Mutating a nanobody against a bacterial VOC family protein

The target was a VOC family protein from an Alphaproteobacteria bacterium, possibly just one domain of it. Its site comprised the end of a helix, the loop that follows, and neighboring loop, strand and helix residues. The structures and binding effects described here were computed, not measured, and may be mistaken.

Target sequence: MPSEIRHIVFSGAEIASAVREYRRNAGRPLPNGSLRRVDIGTNSGSVRVSLEIAPDNGISTATFDVGSAEITEALVAYCGAHNVPLPAAGAKSLQRFGDSVLLIVALNVTGSGWPLSAGLARATQPKQMPAAAD

Starting nanobody sequence: QVQLVESGGGLVQAGGSLRLSCTASGRTLSDYDMAWFRQAPGKEREFLATVSASDGSTYYMDSVKGRFTISRDKGKNTVYLQMDSLKPEDTAVYYCTAAESSSIGWTYWGQGTQVTVSS

In silico complex, binder last:
């Protein structure tokens, strides 16, 4: 079976929207209010995101920490809700990408668990050459 | 440890009403956020409504807002789902669930009660 690796980039604003939608659908809505800040970082090598929200009915901002498992589920659900096609199967992981998050979806990649490096996963699905434009 | 038991499901005509009850045993529900979910055949479980332990605030999904009302009876350790203006699309198994306010997920689940809405 051919291997496929997709890299899908989500801005901080898109991550916040995805988390809001996910938590609403899970019965754990974030407060209504203005998104003041999205901080993207890592905790023990795993991507994490902090959302700072100024609630409409509150006098101070609140910070909501979101771990990698929830971010992955939120981004996958976001793709489904916004017509971004994803394979039904495939290993999913996150990588910090500057001020964004990269969702990596690997299909039919051989090996035990995830590749030891992102370079190996990328090498097993070569990108098409940007031909005449260059 | 909390055990949740739903009741009040059944067969009802479209446009009718039902009230579901969820009674807890083992612990008092006053410290728990409570919610109702449903699952129609062949579909994923769908969140409907929740009531907060901390301030009693409620939240409803758009699909049920204005037709369904979640409420809590402090004295009976029971949460309710009043369902009005029922449609055939509301046919599903309805689940009560509870979690501590600090939890992101839902910890305790009832067995579910069937609601069938006929045309």
């Amino acid at each position: 079976m051919p291997s496929e690796i997709r890299h899908i980039v989500f801005s901080g604003a898109e991550i916040a929207s995805a988390v809001r939608e996910y938590r609403r659908n899970a019965g754990r809505p974030l407060p209504n209010g203005s998104l003041r800040r999205v901080d993207i970082g890592t905790n023990s090598g795993s991507v994490r995101v902090s959302l700072e929200i100024a609630p409409d009915n509150g006098i101070s901002t609140a910070t909501f920490d979101v771990g990698s498992a929830e971010i992955t589920e939120a981004l996958v659900a976001y793709c489904g809700a916004h017509n971004v096609p994803l394979p039904a199967a495939g290993a999913k992981s996150l990588q910090r990408f500057g001020d964004s998050v990269l969702l990596i979806v690997a299909l039919n990649v051989t090996g035990s668990g995830w590749p030891l490096s992102a370079g190996l996963a990328r090498a097993t699905q070569p990108k098409q050459m940007p031909a005449a434009a260059d | 440890q909390v055990q949740l038991v739903e009741s009040g499901g059944g067969l009802v005509q479209a446009g009718g009403s039902l009230r579901l009850s969820c009674t807890a045993s083992g612990r008092t529900l006053s410290d728990y956020d409570m919610a109702w979910f449903r699952q129609a055949p062949g579909k994923e479980r769908e969140f409907l409504a929740t009531v907060s332990a901390s301030d009693g605030s409620t939240y409803y999904m758009d699909s049920v807002k204005g037709r369904f009302t979640i409420s809590r009876d402090k004295g009976k350790n029971t949460v309710y789902l009043q369902m009005d203006s029922l449609k055939p699309e509301d046919t599903a198994v309805y689940y009560c669930t509870a979690a501590e306010s600090s939890s992101i997920g839902w910890t305790y689940w009832g067995q579910g009660t069937q609601v069938t809405v006929s045309s």

Residues are numbered sequentially along each chain, not by an antibody scheme. Every mutation was in the nanobody and was made on the template, the best design up to that point.

The starting interface centered on target R28. Nanobody D33 in CDR1 formed a salt bridge with it, and the backbone of CDR3 residues E100, S103, I104 and G105 hydrogen-bonded to it. Nanobody W106 packed there too and hydrogen-bonded to the backbone of target A26. Y59 in CDR2 lay against target R24 and P29, while framework residues F47 and M61 covered target R24 through G27.

The first design, I104P, gave a predicted loss. The backbone of I104 had hydrogen-bonded to target R28, but the mutant could not be placed reliably on the target. Proline lacks an amide hydrogen and restricts the backbone, so it may have distorted this part of CDR3.

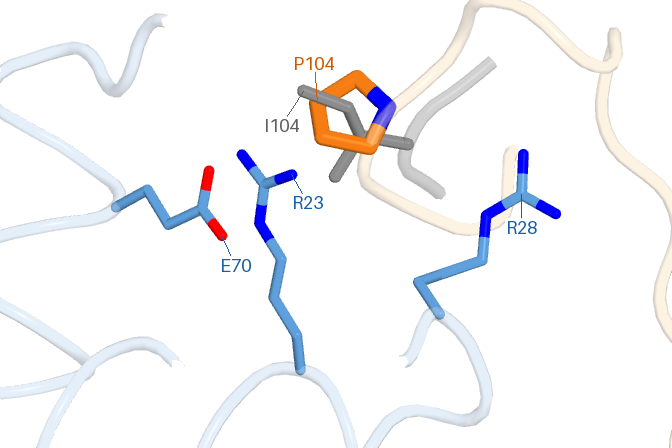
I104P near target R23, R28 and E70, with the old side chain in gray, the new one in orange and target residues in blue. Only one of the repeated predictions is pictured each time, with dashes for its possible hydrogen bonds; the description keeps to bonds found in a majority of the models.

Combining D33L, Y59L and A99P made the nanobody much less likely to bind, by the model, and left its position uncertain. The design gave up the charge paired with target R28 and the ring lying on target R24 and P29, and added a proline near R28. Any of these could have been responsible.

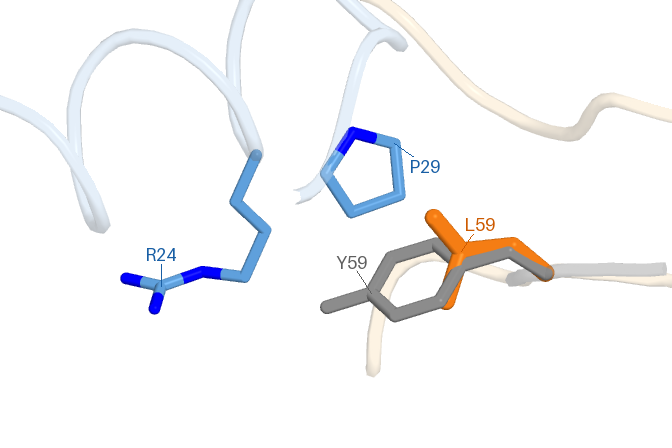
Y59L overlaid on the template's pose, beside target R24 and P29.

A99S, S103L and G105S together were predicted to be neutral, so the template stayed. S99 grazed target R28 as alanine had, and L103 kept the backbone hydrogen bond to it. S105 lost its bond, while nanobody I104 gained packing on R28. A contact made through the backbone can survive a very different side chain, as it did at 103.

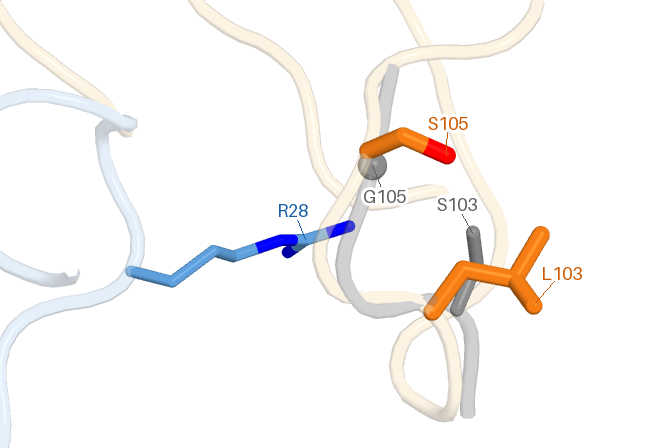
S103L and G105S near target R28, with the template overlaid on the new pose.

Y59L, S103G and G105F were predicted to be deleterious as a set, and no dependable pose emerged. Leucine again replaced the ring on target R24 and P29, and the other mutations altered residues whose backbone held R28. Added flexibility at 103 or bulk at 105 might have disturbed that grip, but their effects could not be separated.

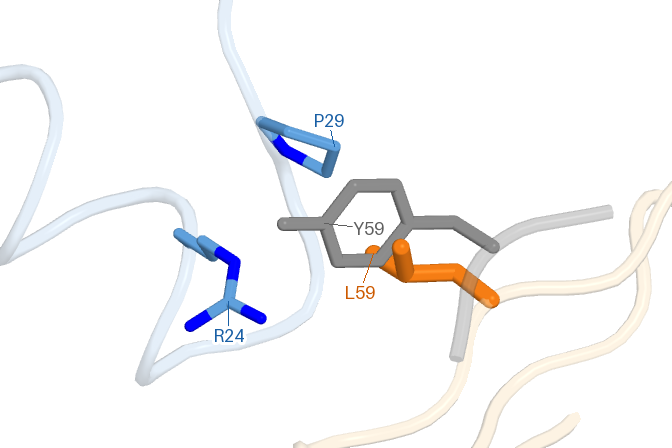
Y59L beside target R24 and P29.

S52Y, G56N and S103N produced a predicted gain and became the template. S52 had made no steady contact, whereas Y52 packed on target P29, L30 and P31 and hydrogen-bonded to the backbone of P29 and L30. Tyrosine suits such a loop, offering a ring for the prolines and a hydroxyl for exposed backbone. N56, like the glycine, had no steady partner, and N103 kept the backbone bond to target R28.

The pose also shifted. Nanobody F47 reached target P29, and Y59 hydrogen-bonded to target R24 and packed on N32, while the bonds from G105 to target R28 and W106 to target A26 disappeared. Y52 seemed the likeliest contributor, although this design did not isolate it.

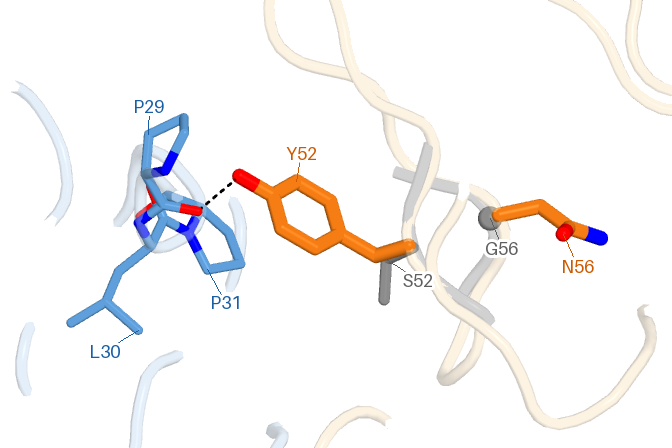
S52Y and G56N with target P29, L30 and P31, the previous template overlaid on the new pose.

E100D alone caused a large predicted loss. E100 had bonded to target R28 through its backbone, and the mutant had no well-defined placement. The charge was unchanged and the side chain only slightly shorter, so the contacts did not explain the result. Perhaps glutamate helped maintain the shape of CDR3.

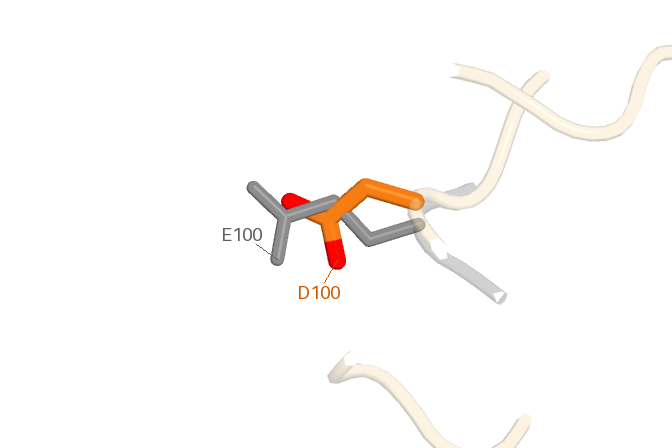
E100D overlaid on the template's pose, with no target residue near enough to draw.

S101N was predicted to be beneficial and was carried forward. Serine had only brushed target R28, but the longer asparagine packed on F64, in a target strand. That added reach apparently outweighed the loss of the backbone bond from nanobody I104 to R28.

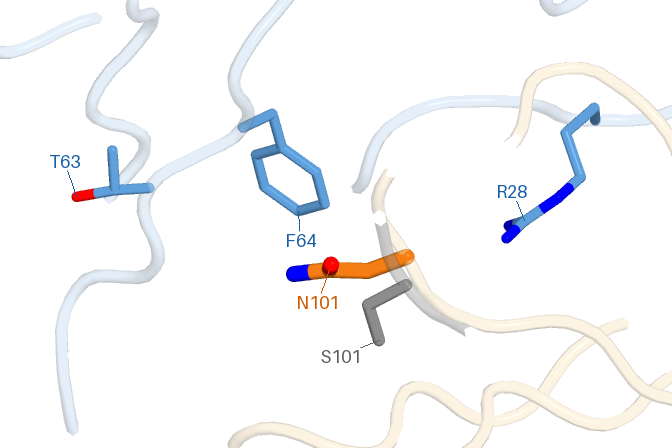
S101N among target R28, T63 and F64.

With A99N, binding became much less likely, by the model. Asparagine touched target R28 as lightly as alanine had, but nanobody D33 stopped packing on R28 and N101 left target F64. The larger side chain may have displaced its neighbors while contributing little itself.

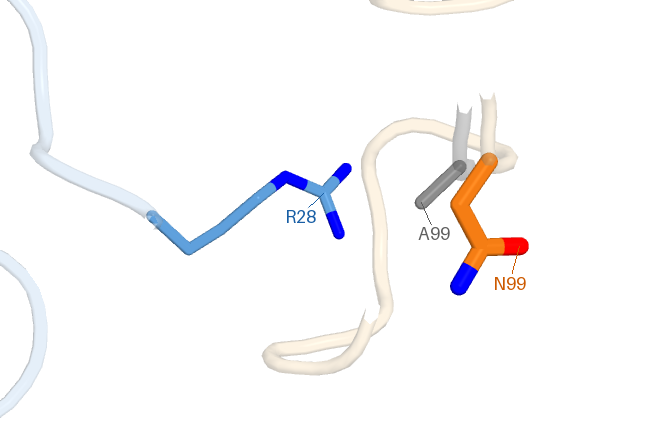
A99N beside target R28.

A99P, now on its own, was also predicted to be strongly deleterious. The light touch on target R28 gave way to an unresolved pose. Position 99 probably needed a small residue with an ordinary backbone, which would also fit the earlier tolerance of serine.

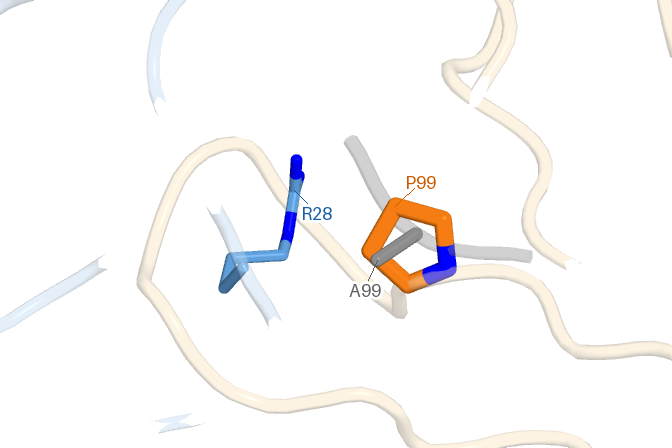
A99P overlaid on the template's pose, beside target R28.

T50Y brought a large predicted loss. T50 had no steady target contact, yet with tyrosine the nanobody found no convincing position. The ring may have crowded the space near target G27, R28 and P29, as a residue without contacts need not have room to grow.

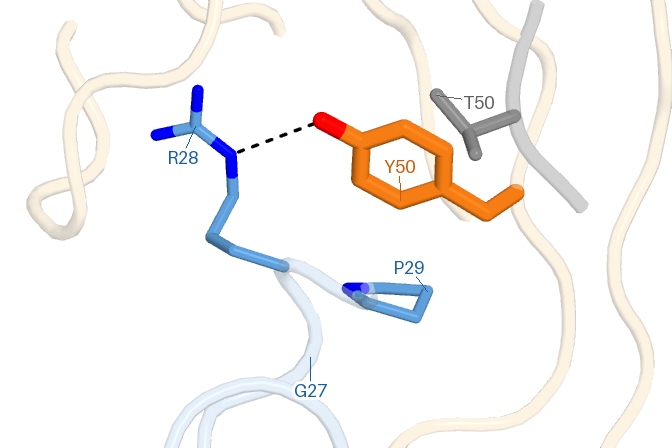
T50Y near target G27, R28 and P29.

Y52R left the nanobody far less likely to bind, by the model. Arginine kept none of tyrosine's packing or hydrogen bonds along target P29 to P31, and the pose moved. Nanobody F37, F47 and S57 lost their packing on target G27, P29 and P55, respectively. Some starting contacts returned, with Y59 and M61 on target R24 and G105 bonded to target R28, but evidently did not compensate. This single mutation supported the view that Y52 anchored the shifted pose.

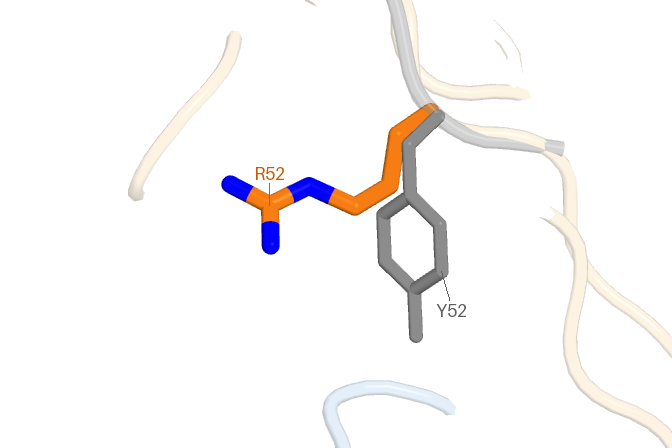
Y52R with the template overlaid on the new pose and no target residue near enough to draw.

The design carrying T50K, A99L and N101R showed a large predicted loss, with no trustworthy pose. It replaced the asparagine on target F64 and enlarged two residues that had made little or no contact. Crowding at 50 or 99 would fit the earlier single mutations, though the cause was not isolated.

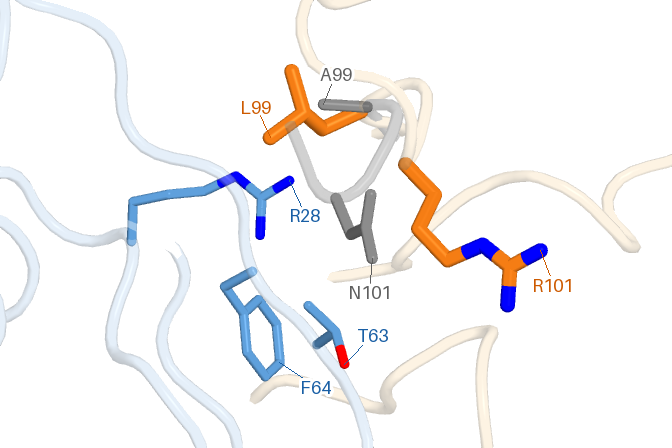
N101R and A99L overlaid on the template's pose, near target R28, T63 and F64.

Y52L, S57L and G105Y were together predicted to be highly deleterious, and the placement was again uncertain. Leucine could not supply the ring or hydroxyl that Y52 had presented to target P29 through P31. The design also added bulk at nanobody 57, which had packed on target P55 and N57, and at 105, which had skimmed target R28.

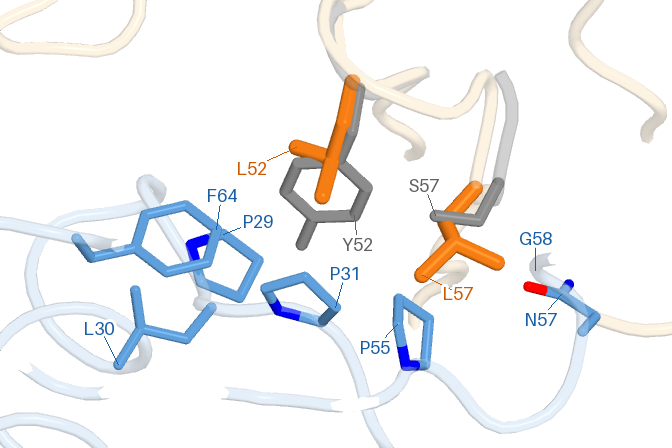
Y52L and S57L overlaid on the template's pose, with target P29, L30, P31, P55, N57, G58 and F64.

S57G, N101R and G105K yielded a predicted gain and formed the next template. Nanobody G57 gave up serine's packing and only grazed target N57 and G58. R101 kept the packing on target F64, and K105 had no steady contact in place of glycine's slight one with R28. The new contacts arose elsewhere: nanobody D55 packed on target I59 and made a backbone-to-backbone hydrogen bond with it, and N56 bonded to the backbone of target S60. Glycine may have let CDR2 settle against this second loop, but the credit belonged to the set.

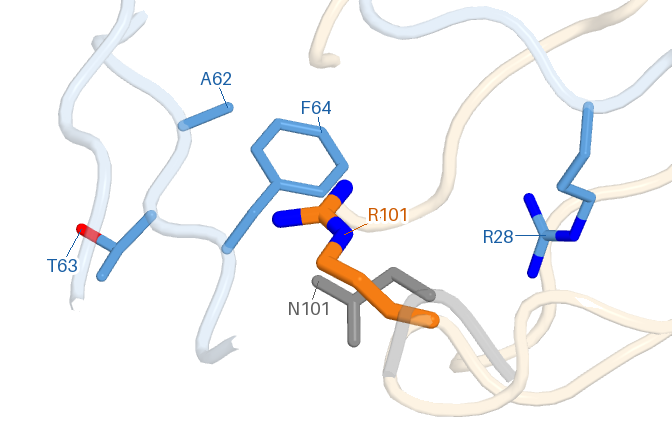
N101R near target R28, A62, T63 and F64.

For T58S, Y59I and R101I, the predicted loss was large. Nanobody T58 had hydrogen-bonded to target N57, which serine hardly touched. Isoleucine at nanobody 59 packed on target P29 and P31 but lost tyrosine's bond to R24 and its packing on N32. I101 left target F64 and only brushed R28, and a bond from nanobody N56 to target S60 vanished. The loss was plausibly spread over several positions.

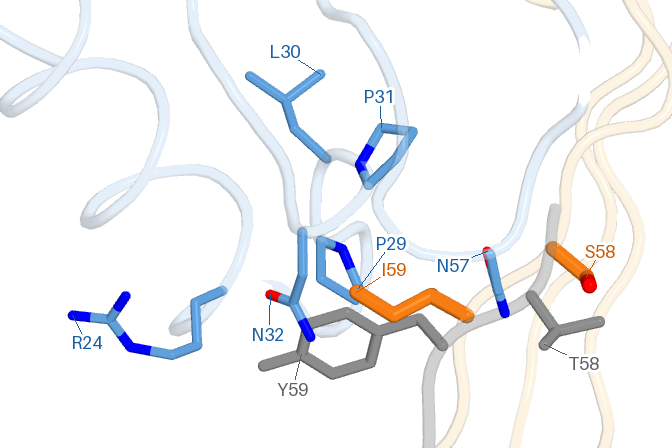
Y59I and T58S with target R24, P29, L30, P31, N32 and N57.

D33T, R101L and I104P made binding far less likely, by the model, and no reliable pose remained. They removed the salt bridge to target R28, the arginine on target F64, and an isoleucine that by then packed on target Y22, R23, A26, R28 and E70. Losing either the charge pair or that broad packing could have been costly.

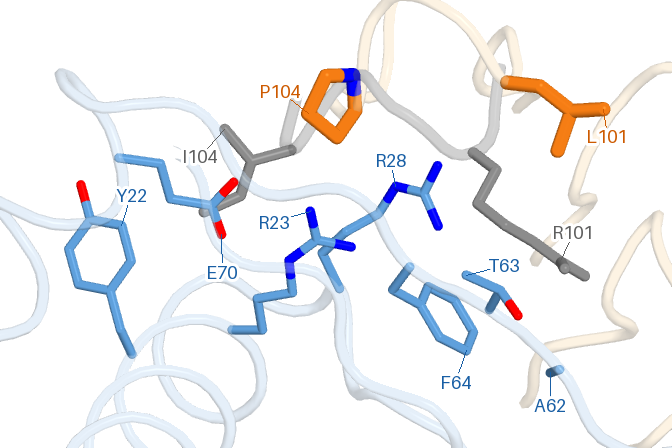
I104P and R101L overlaid on the template's pose, near target Y22, R23, R28, A62, T63, F64 and E70.

A large predicted loss followed D55T, A99E and I104P, along with a shift in pose. T55 packed on target P55 instead of pairing with target I59, and nanobody N56 lost its bonds to target S60. P104 kept only a faint touch on target R28. E99 packed on R28 but formed no salt bridge, and nanobody D33 stopped packing there. Placing another acid near the arginine did not make up for these losses.

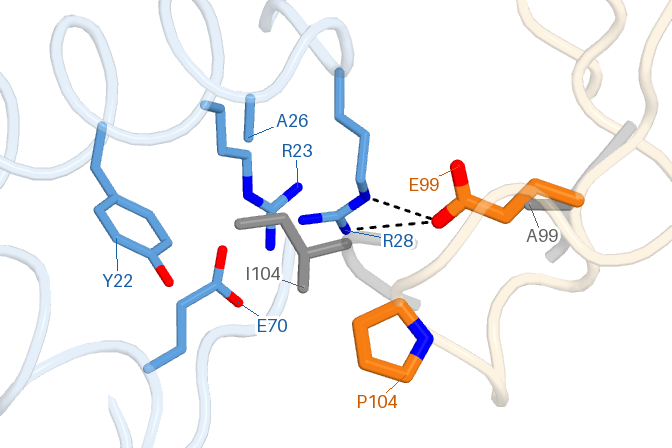
I104P and A99E among target Y22, R23, A26, R28 and E70.

A53W, R101S and N103D were predicted to be deleterious. W53, like alanine, found no steady partner, and D103 preserved the backbone bond to target R28. The short S101 no longer reached target F64, and bonds from nanobody N56 to target S60 and Y59 to target R24 were lost. The missing F64 contact may have mattered, given the earlier predicted benefit of S101N.

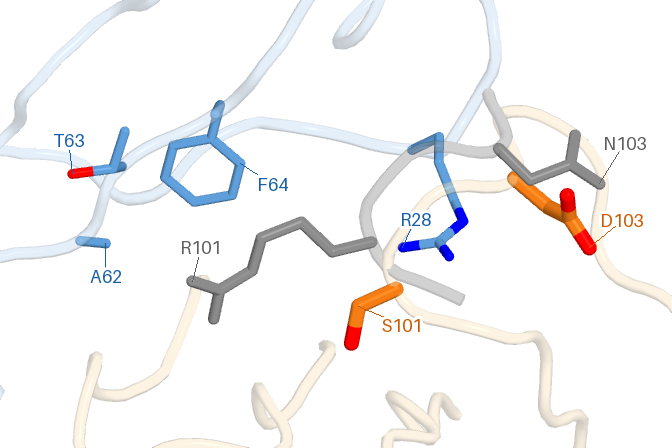
R101S and N103D near target R28, A62, T63 and F64.

The best design overall was the template completed by S57G, N101R and G105K. Relative to the start it carried S52Y, G56N, S57G, S101R, S103N and G105K. It was much more likely to bind, by the model, and its interface was predicted with confidence.

Final nanobody sequence: QVQLVESGGGLVQAGGSLRLSCTASGRTLSDYDMAWFRQAPGKEREFLATVYASDNGTYYMDSVKGRFTISRDKGKNTVYLQMDSLKPEDTAVYYCTAAERSNIKWTYWGQGTQVTVSS

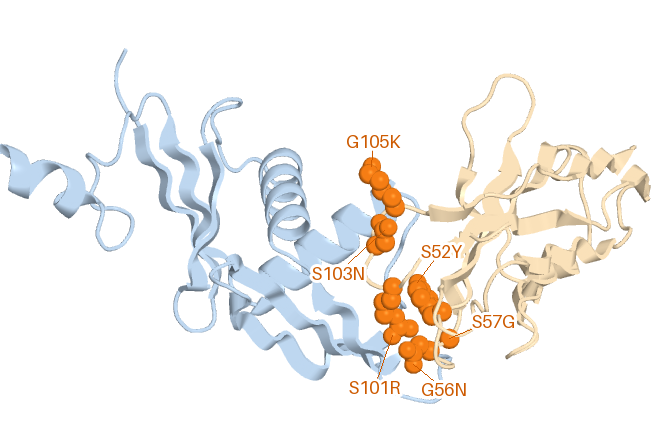
The final complex, with the target in pale blue, the nanobody in pale orange and side chains that differ from the start as orange spheres.

Against this target, the predictions favor surrounding its R28 with an acid at nanobody 33, backbone hydrogen bonds from 100 and 103, and packing from W106. They favor glutamate at 100 and isoleucine at 104, against the target's helices. Position 101 is best long enough to reach target F64, as asparagine and arginine were. Along the target loop from G27 to N32, they favor aromatic residues: F37, F47, Y59 and especially Y52, with the tyrosines also supplying hydrogen bonds. For the target loop from N57 to S60, they favor polar D55, N56 and T58, with glycine at nanobody 57.

The predictions argue against proline at 99 or 104, enlarging 99 beyond serine, tyrosine at 50, aspartate at 100, and replacing Y52. Substitutions at 33, 55, 58 and 59 appeared only in combinations predicted to lose, so the case for keeping those residues is less direct.